# Substitutions in a nanobody against a clostridial esterase

A lysine on one helix of this Clostridia esterase sits among aromatic, polar and acidic side chains of the starting nanobody. Beside it lie the target's strands, which the binder also reaches. Every structure and binding outcome here is computed, not measured.

Target: MNSKIYEGASSIIEAQWENHKVIIYLPPSWNKKGSRVYPAVLVQDGDQALKAVTPVLSELEELWSKEKGREFVLVMICPLDRLSEYTPWSAHAMSSRFPDFKGGGNEYLASLETKLLPWLSNNYKVDQENVSLLGYSLGGLISVYALTIQNCWRHVAGICSSFWYDGWMSWIESKNISKDLISLCVHYGTGEGKGKSGPMERAAEYAEKTGELLSQRLPGKVTVTKDDGGHHSFAGQRYRNGLLWLNEQLGIS

Starting binder: QVQLQESGGGLVQAGGSLRLSCAASGSISNIVMMGWYRQAPGKQRELLASILIGGSTSYADSVKDRFTISRDNAKNTVYLQINSLKPEDTAVYYCNSFVIYGPGDPRDYWGQGTQVTVSS

Numbering is sequential along each chain, with no antibody scheme. Each step alters the binder and is compared with the parent sequence, the best design so far.

## V32I, S50H and I53R

V32 in CDR1 rests on target I5. In CDR2, S50 hydrogen-bonds to target D47, and I53 grazes target K4, I5 and E14. Is this variant a better, worse or equivalent binder?

Prediction: Worse. No reliable pose emerges. All three side chains grow, so crowding is plausible, but none can be singled out.

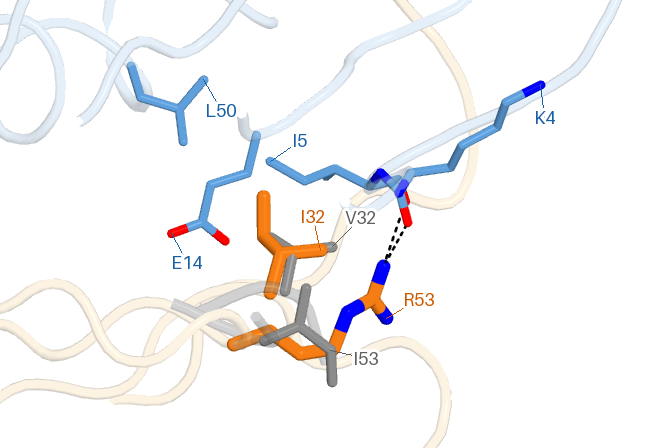
I53R and V32I near target K4, I5 and E14, with old side chains gray, new ones orange and target residues blue. Here and below, any dashes link polar atoms that lie close in one sampled model; the discussion ignores those that don't recur across predictions.

## L52E, P106A and D108Y

L52 in CDR2 lies against target E14, K21 and I23. In CDR3, P106 touches target T54 and P55, and D108 forms a salt bridge with the helix lysine, K51. Does this variant weaken or strengthen the association?

Prediction: It weakens it greatly. The binder's placement becomes uncertain. Putting an acid beside target E14 and removing the one beside K51 may both hurt.

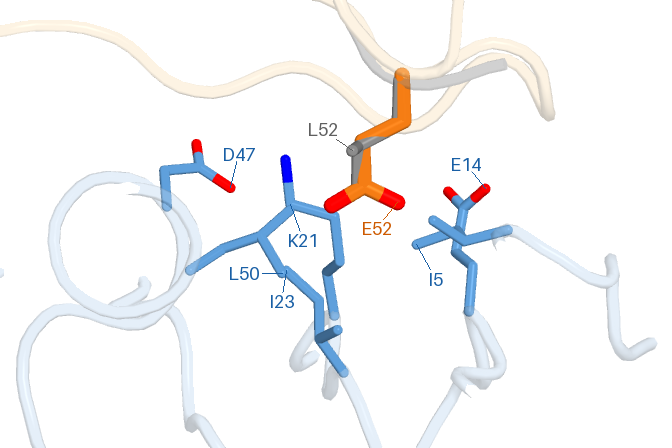
L52E, overlaid on the parent's pose, near target E14, K21 and I23.

## S50I, P103L and G104P

S50 bonds to target D47. In CDR3, P103 contacts target Y6, L57, S58 and E61, while G104 makes a backbone hydrogen bond with target T54. Should I expect binding to stay intact or change?

Prediction: It changes, much for the worse. No dependable pose is found. Isoleucine lacks serine's hydroxyl, and moving the proline may reshape the loop.

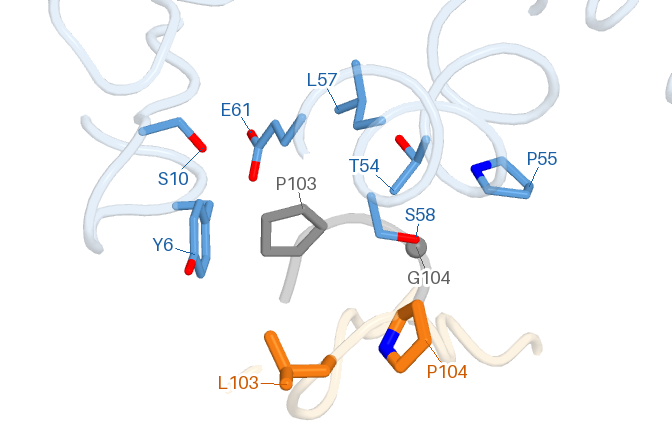
P103L and G104P, overlaid on the parent's pose, near target Y6, T54 and L57.

## V32F, F98Y and P106S

V32 touches target I5, F98 in CDR3 meets target L50 and K51, and P106 lies against target T54 and P55. Do these substitutions undermine what the parent sequence does well?

Prediction: Yes, severely. The model cannot settle on a complex. Added bulk and polarity may disturb snug nonpolar contacts.

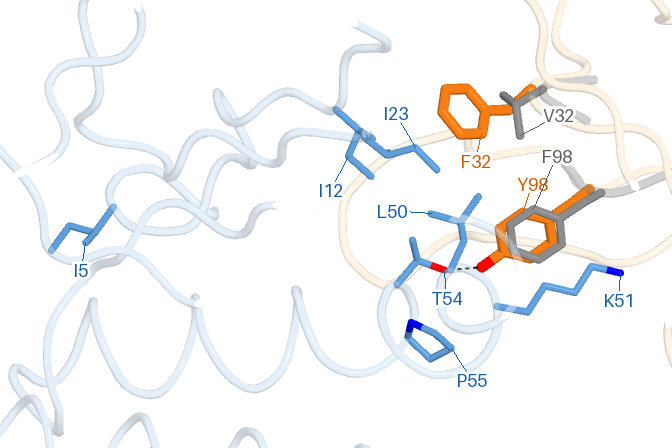
F98Y and V32F near target I5, L50 and K51.

## S50I, L52K and S58Y

In CDR2, S50 and S58 both hydrogen-bond to target D47, and L52 covers target E14, K21 and I23. Can this variant out-bind the parent sequence?

Prediction: No, it falls far short. Its pose is unresolved. Losing both serines may leave target D47 poorly partnered, and the new lysine could repel target K21.

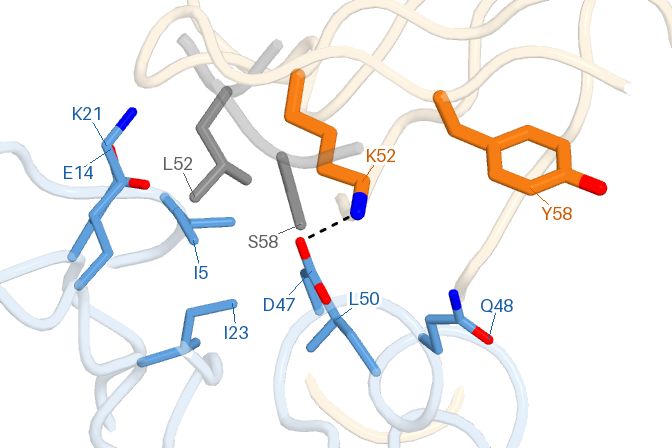
L52K and S58Y near target E14, K21 and D47.

## G104L

G104 in CDR3 bonds to target T54, backbone to backbone. What does leucine here do to affinity?

Prediction: It raises it greatly. L104 nestles against target Y6, L57 and S58, and its backbone bonds to Y6. Binder P103 gives up its packing with Y6 and L57, and S50 loses its bond to target D47. Leucine probably covers this largely nonpolar patch better. G104L is carried forward.

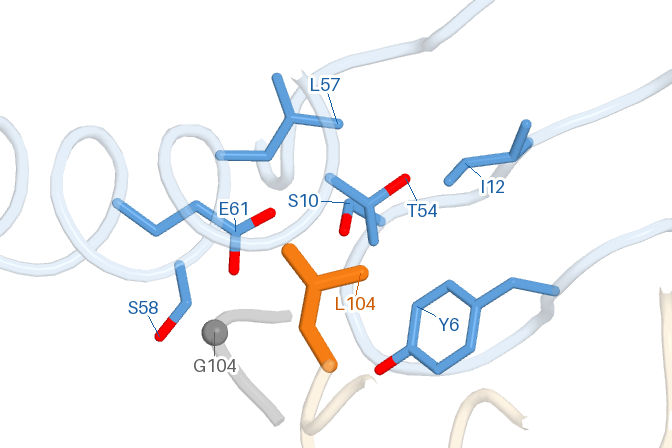
G104L near target Y6, L57 and S58, with the old binder overlaid on the new pose.

## V32L

V32 in CDR1 sits against target I5. Is the leucine variant a better, worse or equivalent binder?

Prediction: Much worse. L32 still touches I5, but binder S56 loses a hydrogen bond to target E14. The longer side chain may nudge CDR2 out of place. The parent sequence stands.

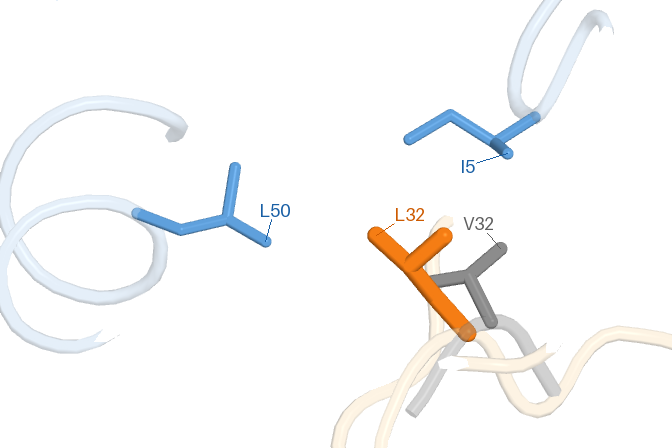
V32L near target I5 and L50.

## S56L, G102R and P103G

S56 in CDR2 hydrogen-bonds to target E14 and touches K21. In CDR3, G102 and P103 only brush target Y6. Does this variant weaken or strengthen the association?

Prediction: It strengthens it. L56 spreads across target E14, A15, Q16 and K21, with a backbone bond to E14. G103 bonds to target Y6 through its backbone, while R102 remains peripheral. Elsewhere, binder M33, Q44 and E46 gain contacts with target D47, H232 and R97 respectively, while binder D61 loses a salt bridge with target R82. Broader packing and a more flexible loop may both help. All three substitutions are carried forward.

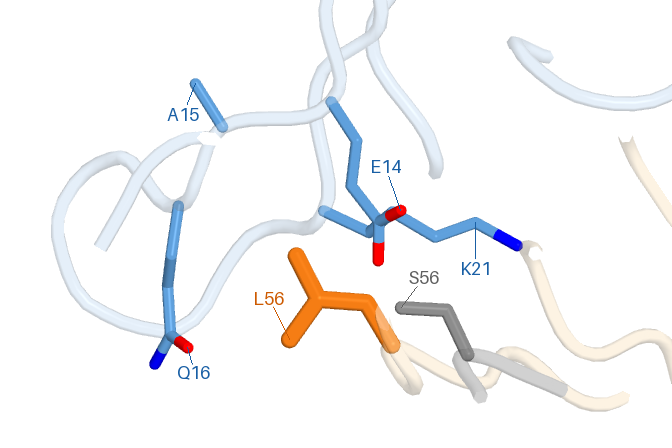
S56L near target E14, A15, Q16 and K21.

## L52S, G54R and G55Q

L52 covers target E14, K21 and I23, and the backbones of G54 and G55, also in CDR2, bond to E14. Should I expect binding to stay intact or change?

Prediction: It changes, much for the worse. S52 hydrogen-bonds to E14 but gives up leucine's packing, R54 touches target S3, and Q55 makes no lasting contact. Both backbone bonds vanish, perhaps because this turn needs glycine's flexibility.

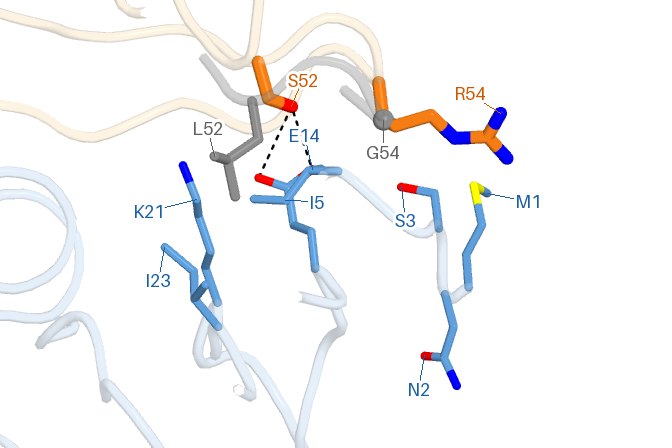
L52S and G54R near target S3, E14, K21 and I23.

## S50Y, L52K and I100L

S50 now bonds to target K21 and D47, L52 lies over target E14, K21 and I23, and I100 in CDR3 contacts target Y6 and T54. Do these substitutions undermine the parent sequence's strengths?

Prediction: Yes, badly. No trustworthy pose appears. Tyrosine may be too large for serine's place, and lysine again puts charge beside target K21.

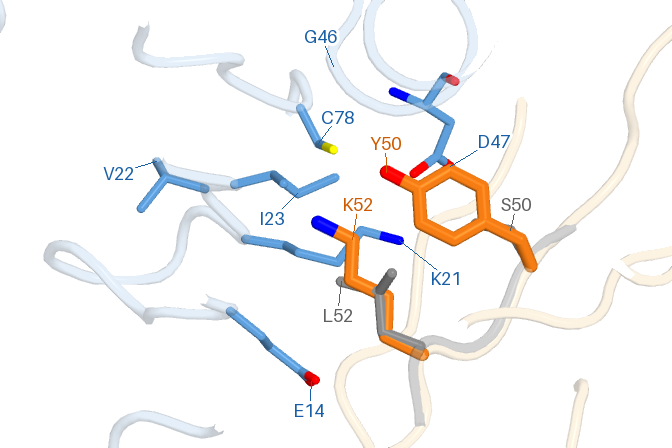
L52K and S50Y, overlaid on the parent's pose, near target E14, K21 and D47.

## L56G, S58D and I100L

L56 spans target E14, A15, Q16 and K21, S58 bonds to target K21 and D47, and I100 touches target Y6 and T54. Can this variant out-bind the parent sequence?

Prediction: No, it falls well short. G56 retains only the backbone bond to E14, and D58 brings a negative charge against D47, while L100 keeps isoleucine's partners. Lost packing and repulsion are the likeliest causes.

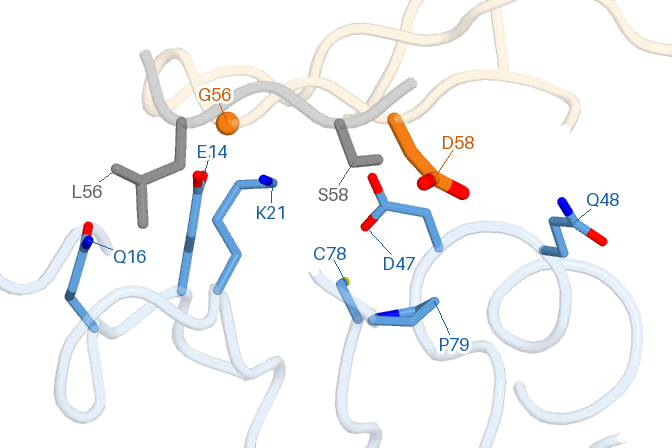
L56G and S58D near target E14, Q16, K21 and D47.

## G54D, L56I and N96V

G54 and L56 make backbone bonds to target E14, with L56 also covering its neighbours. N96 in CDR3 hydrogen-bonds to target K51. What do these substitutions do to affinity?

Prediction: They lower it sharply. The docking is uncertain. Aspartate may repel E14, and valine's side chain cannot accept a hydrogen bond from K51.

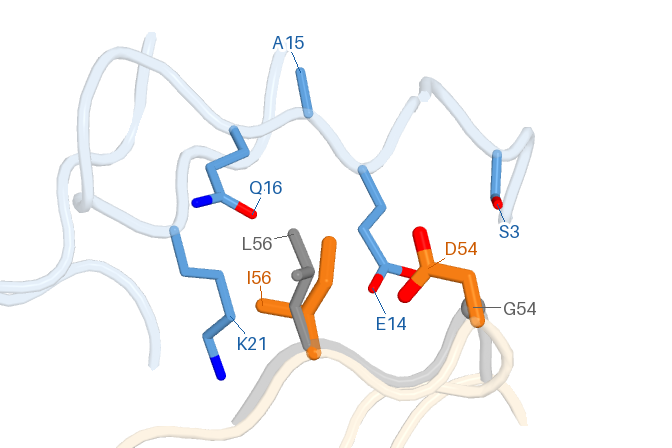
L56I and G54D, overlaid on the parent's pose, near target E14, Q16 and K21.

## L52M

L52 rests on target E14, K21 and I23. Is the methionine variant a better, worse or equivalent binder?

Prediction: Much worse. M52 keeps those partners and reaches target I5, but binder G55 loses its bond to E14, and binder M33 leaves target D47 and L50. In this parent sequence, the longer side chain may displace its neighbours.

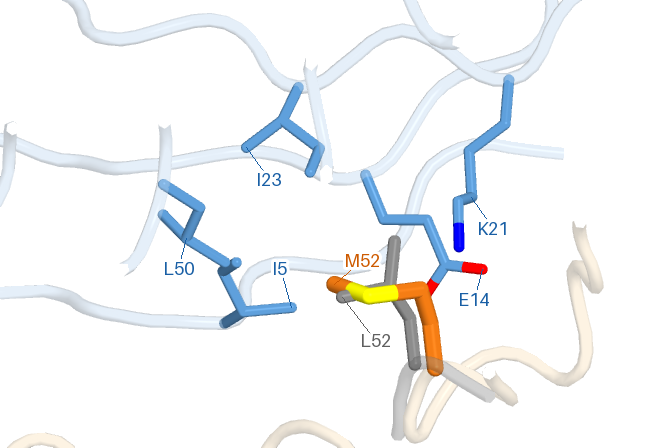
L52M near target I5, E14, K21 and I23.

## L104K

L104 lies against target Y6, L57 and S58, with a backbone bond to Y6. Does lysine here weaken or strengthen the association?

Prediction: It weakens it greatly. No convincing pose remains. This patch probably favors a nonpolar side chain, since burying a charge is costly.

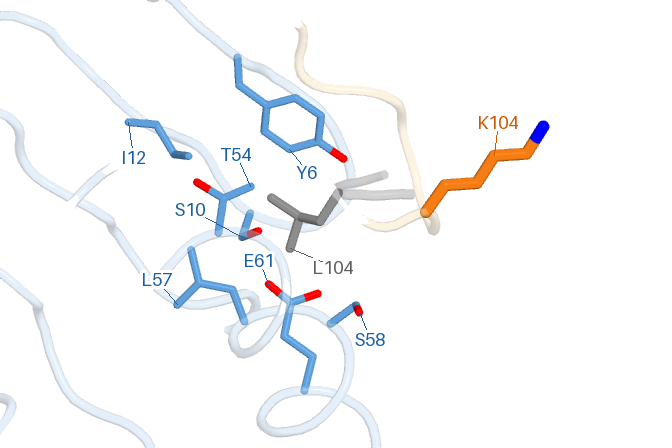
L104K, overlaid on the parent's pose, near target Y6, L57 and S58.

## L52M, I53S and D105N

L52 covers target E14, K21 and I23, I53 touches target I5, and D105 in CDR3 has no consistent partner. Should I expect binding to stay intact or change?

Prediction: It changes for the better. M52 keeps leucine's partners, S53 only skims target I5 and E14, and N105 stays free. The contacts do not explain the gain. Since L52M alone is predicted to hurt, its companions matter, and perhaps the smaller serine makes room for methionine. All three are kept.

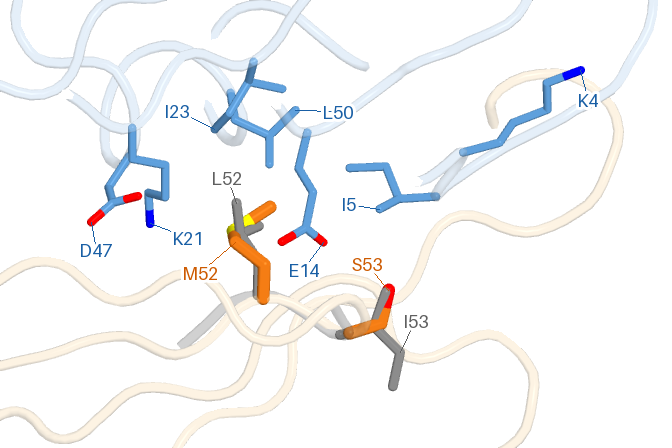
L52M and I53S near target I5, E14, K21 and I23.

## What this target wants from a binder

The best design carries L52M, I53S, S56L, G102R, P103G, G104L and D105N. It is predicted to bind far better than the start, with a confidently modelled interface.

Final binder: QVQLQESGGGLVQAGGSLRLSCAASGSISNIVMMGWYRQAPGKQRELLASIMSGGLTSYADSVKDRFTISRDNAKNTVYLQINSLKPEDTAVYYCNSFVIYRGLNPRDYWGQGTQVTVSS

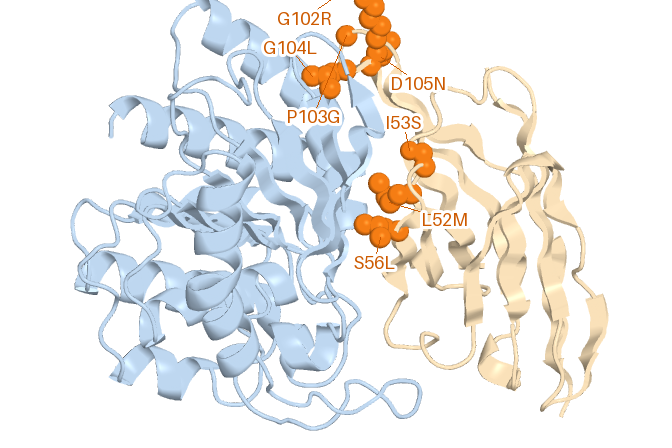
The whole final complex, with the target pale blue, the binder pale orange and side chains that differ from the start as orange spheres.

The predictions most clearly favor leucine at binder position 104, against target Y6 and L57, where glycine and lysine both fare far worse. At binder position 32 they favor valine over larger side chains.

Other preferences rest mainly on combined substitutions and modelled contacts. Along the target's strands, the predictions favor nonpolar side chains at binder positions 52 and 56, glycines at 54 and 55 for backbone bonds to target E14, and serines at 50 and 58 for target K21 and D47. Target K51 is held by binder Y37, N96 and D108, with M33 and F98 alongside, while binder I100 and P106 cover target T54.

The predictions argue against charge at binder positions 52 and 104, acids beside target E14 or D47, and bulk at binder position 50. Methionine at 52 is favored only together with I53S and D105N.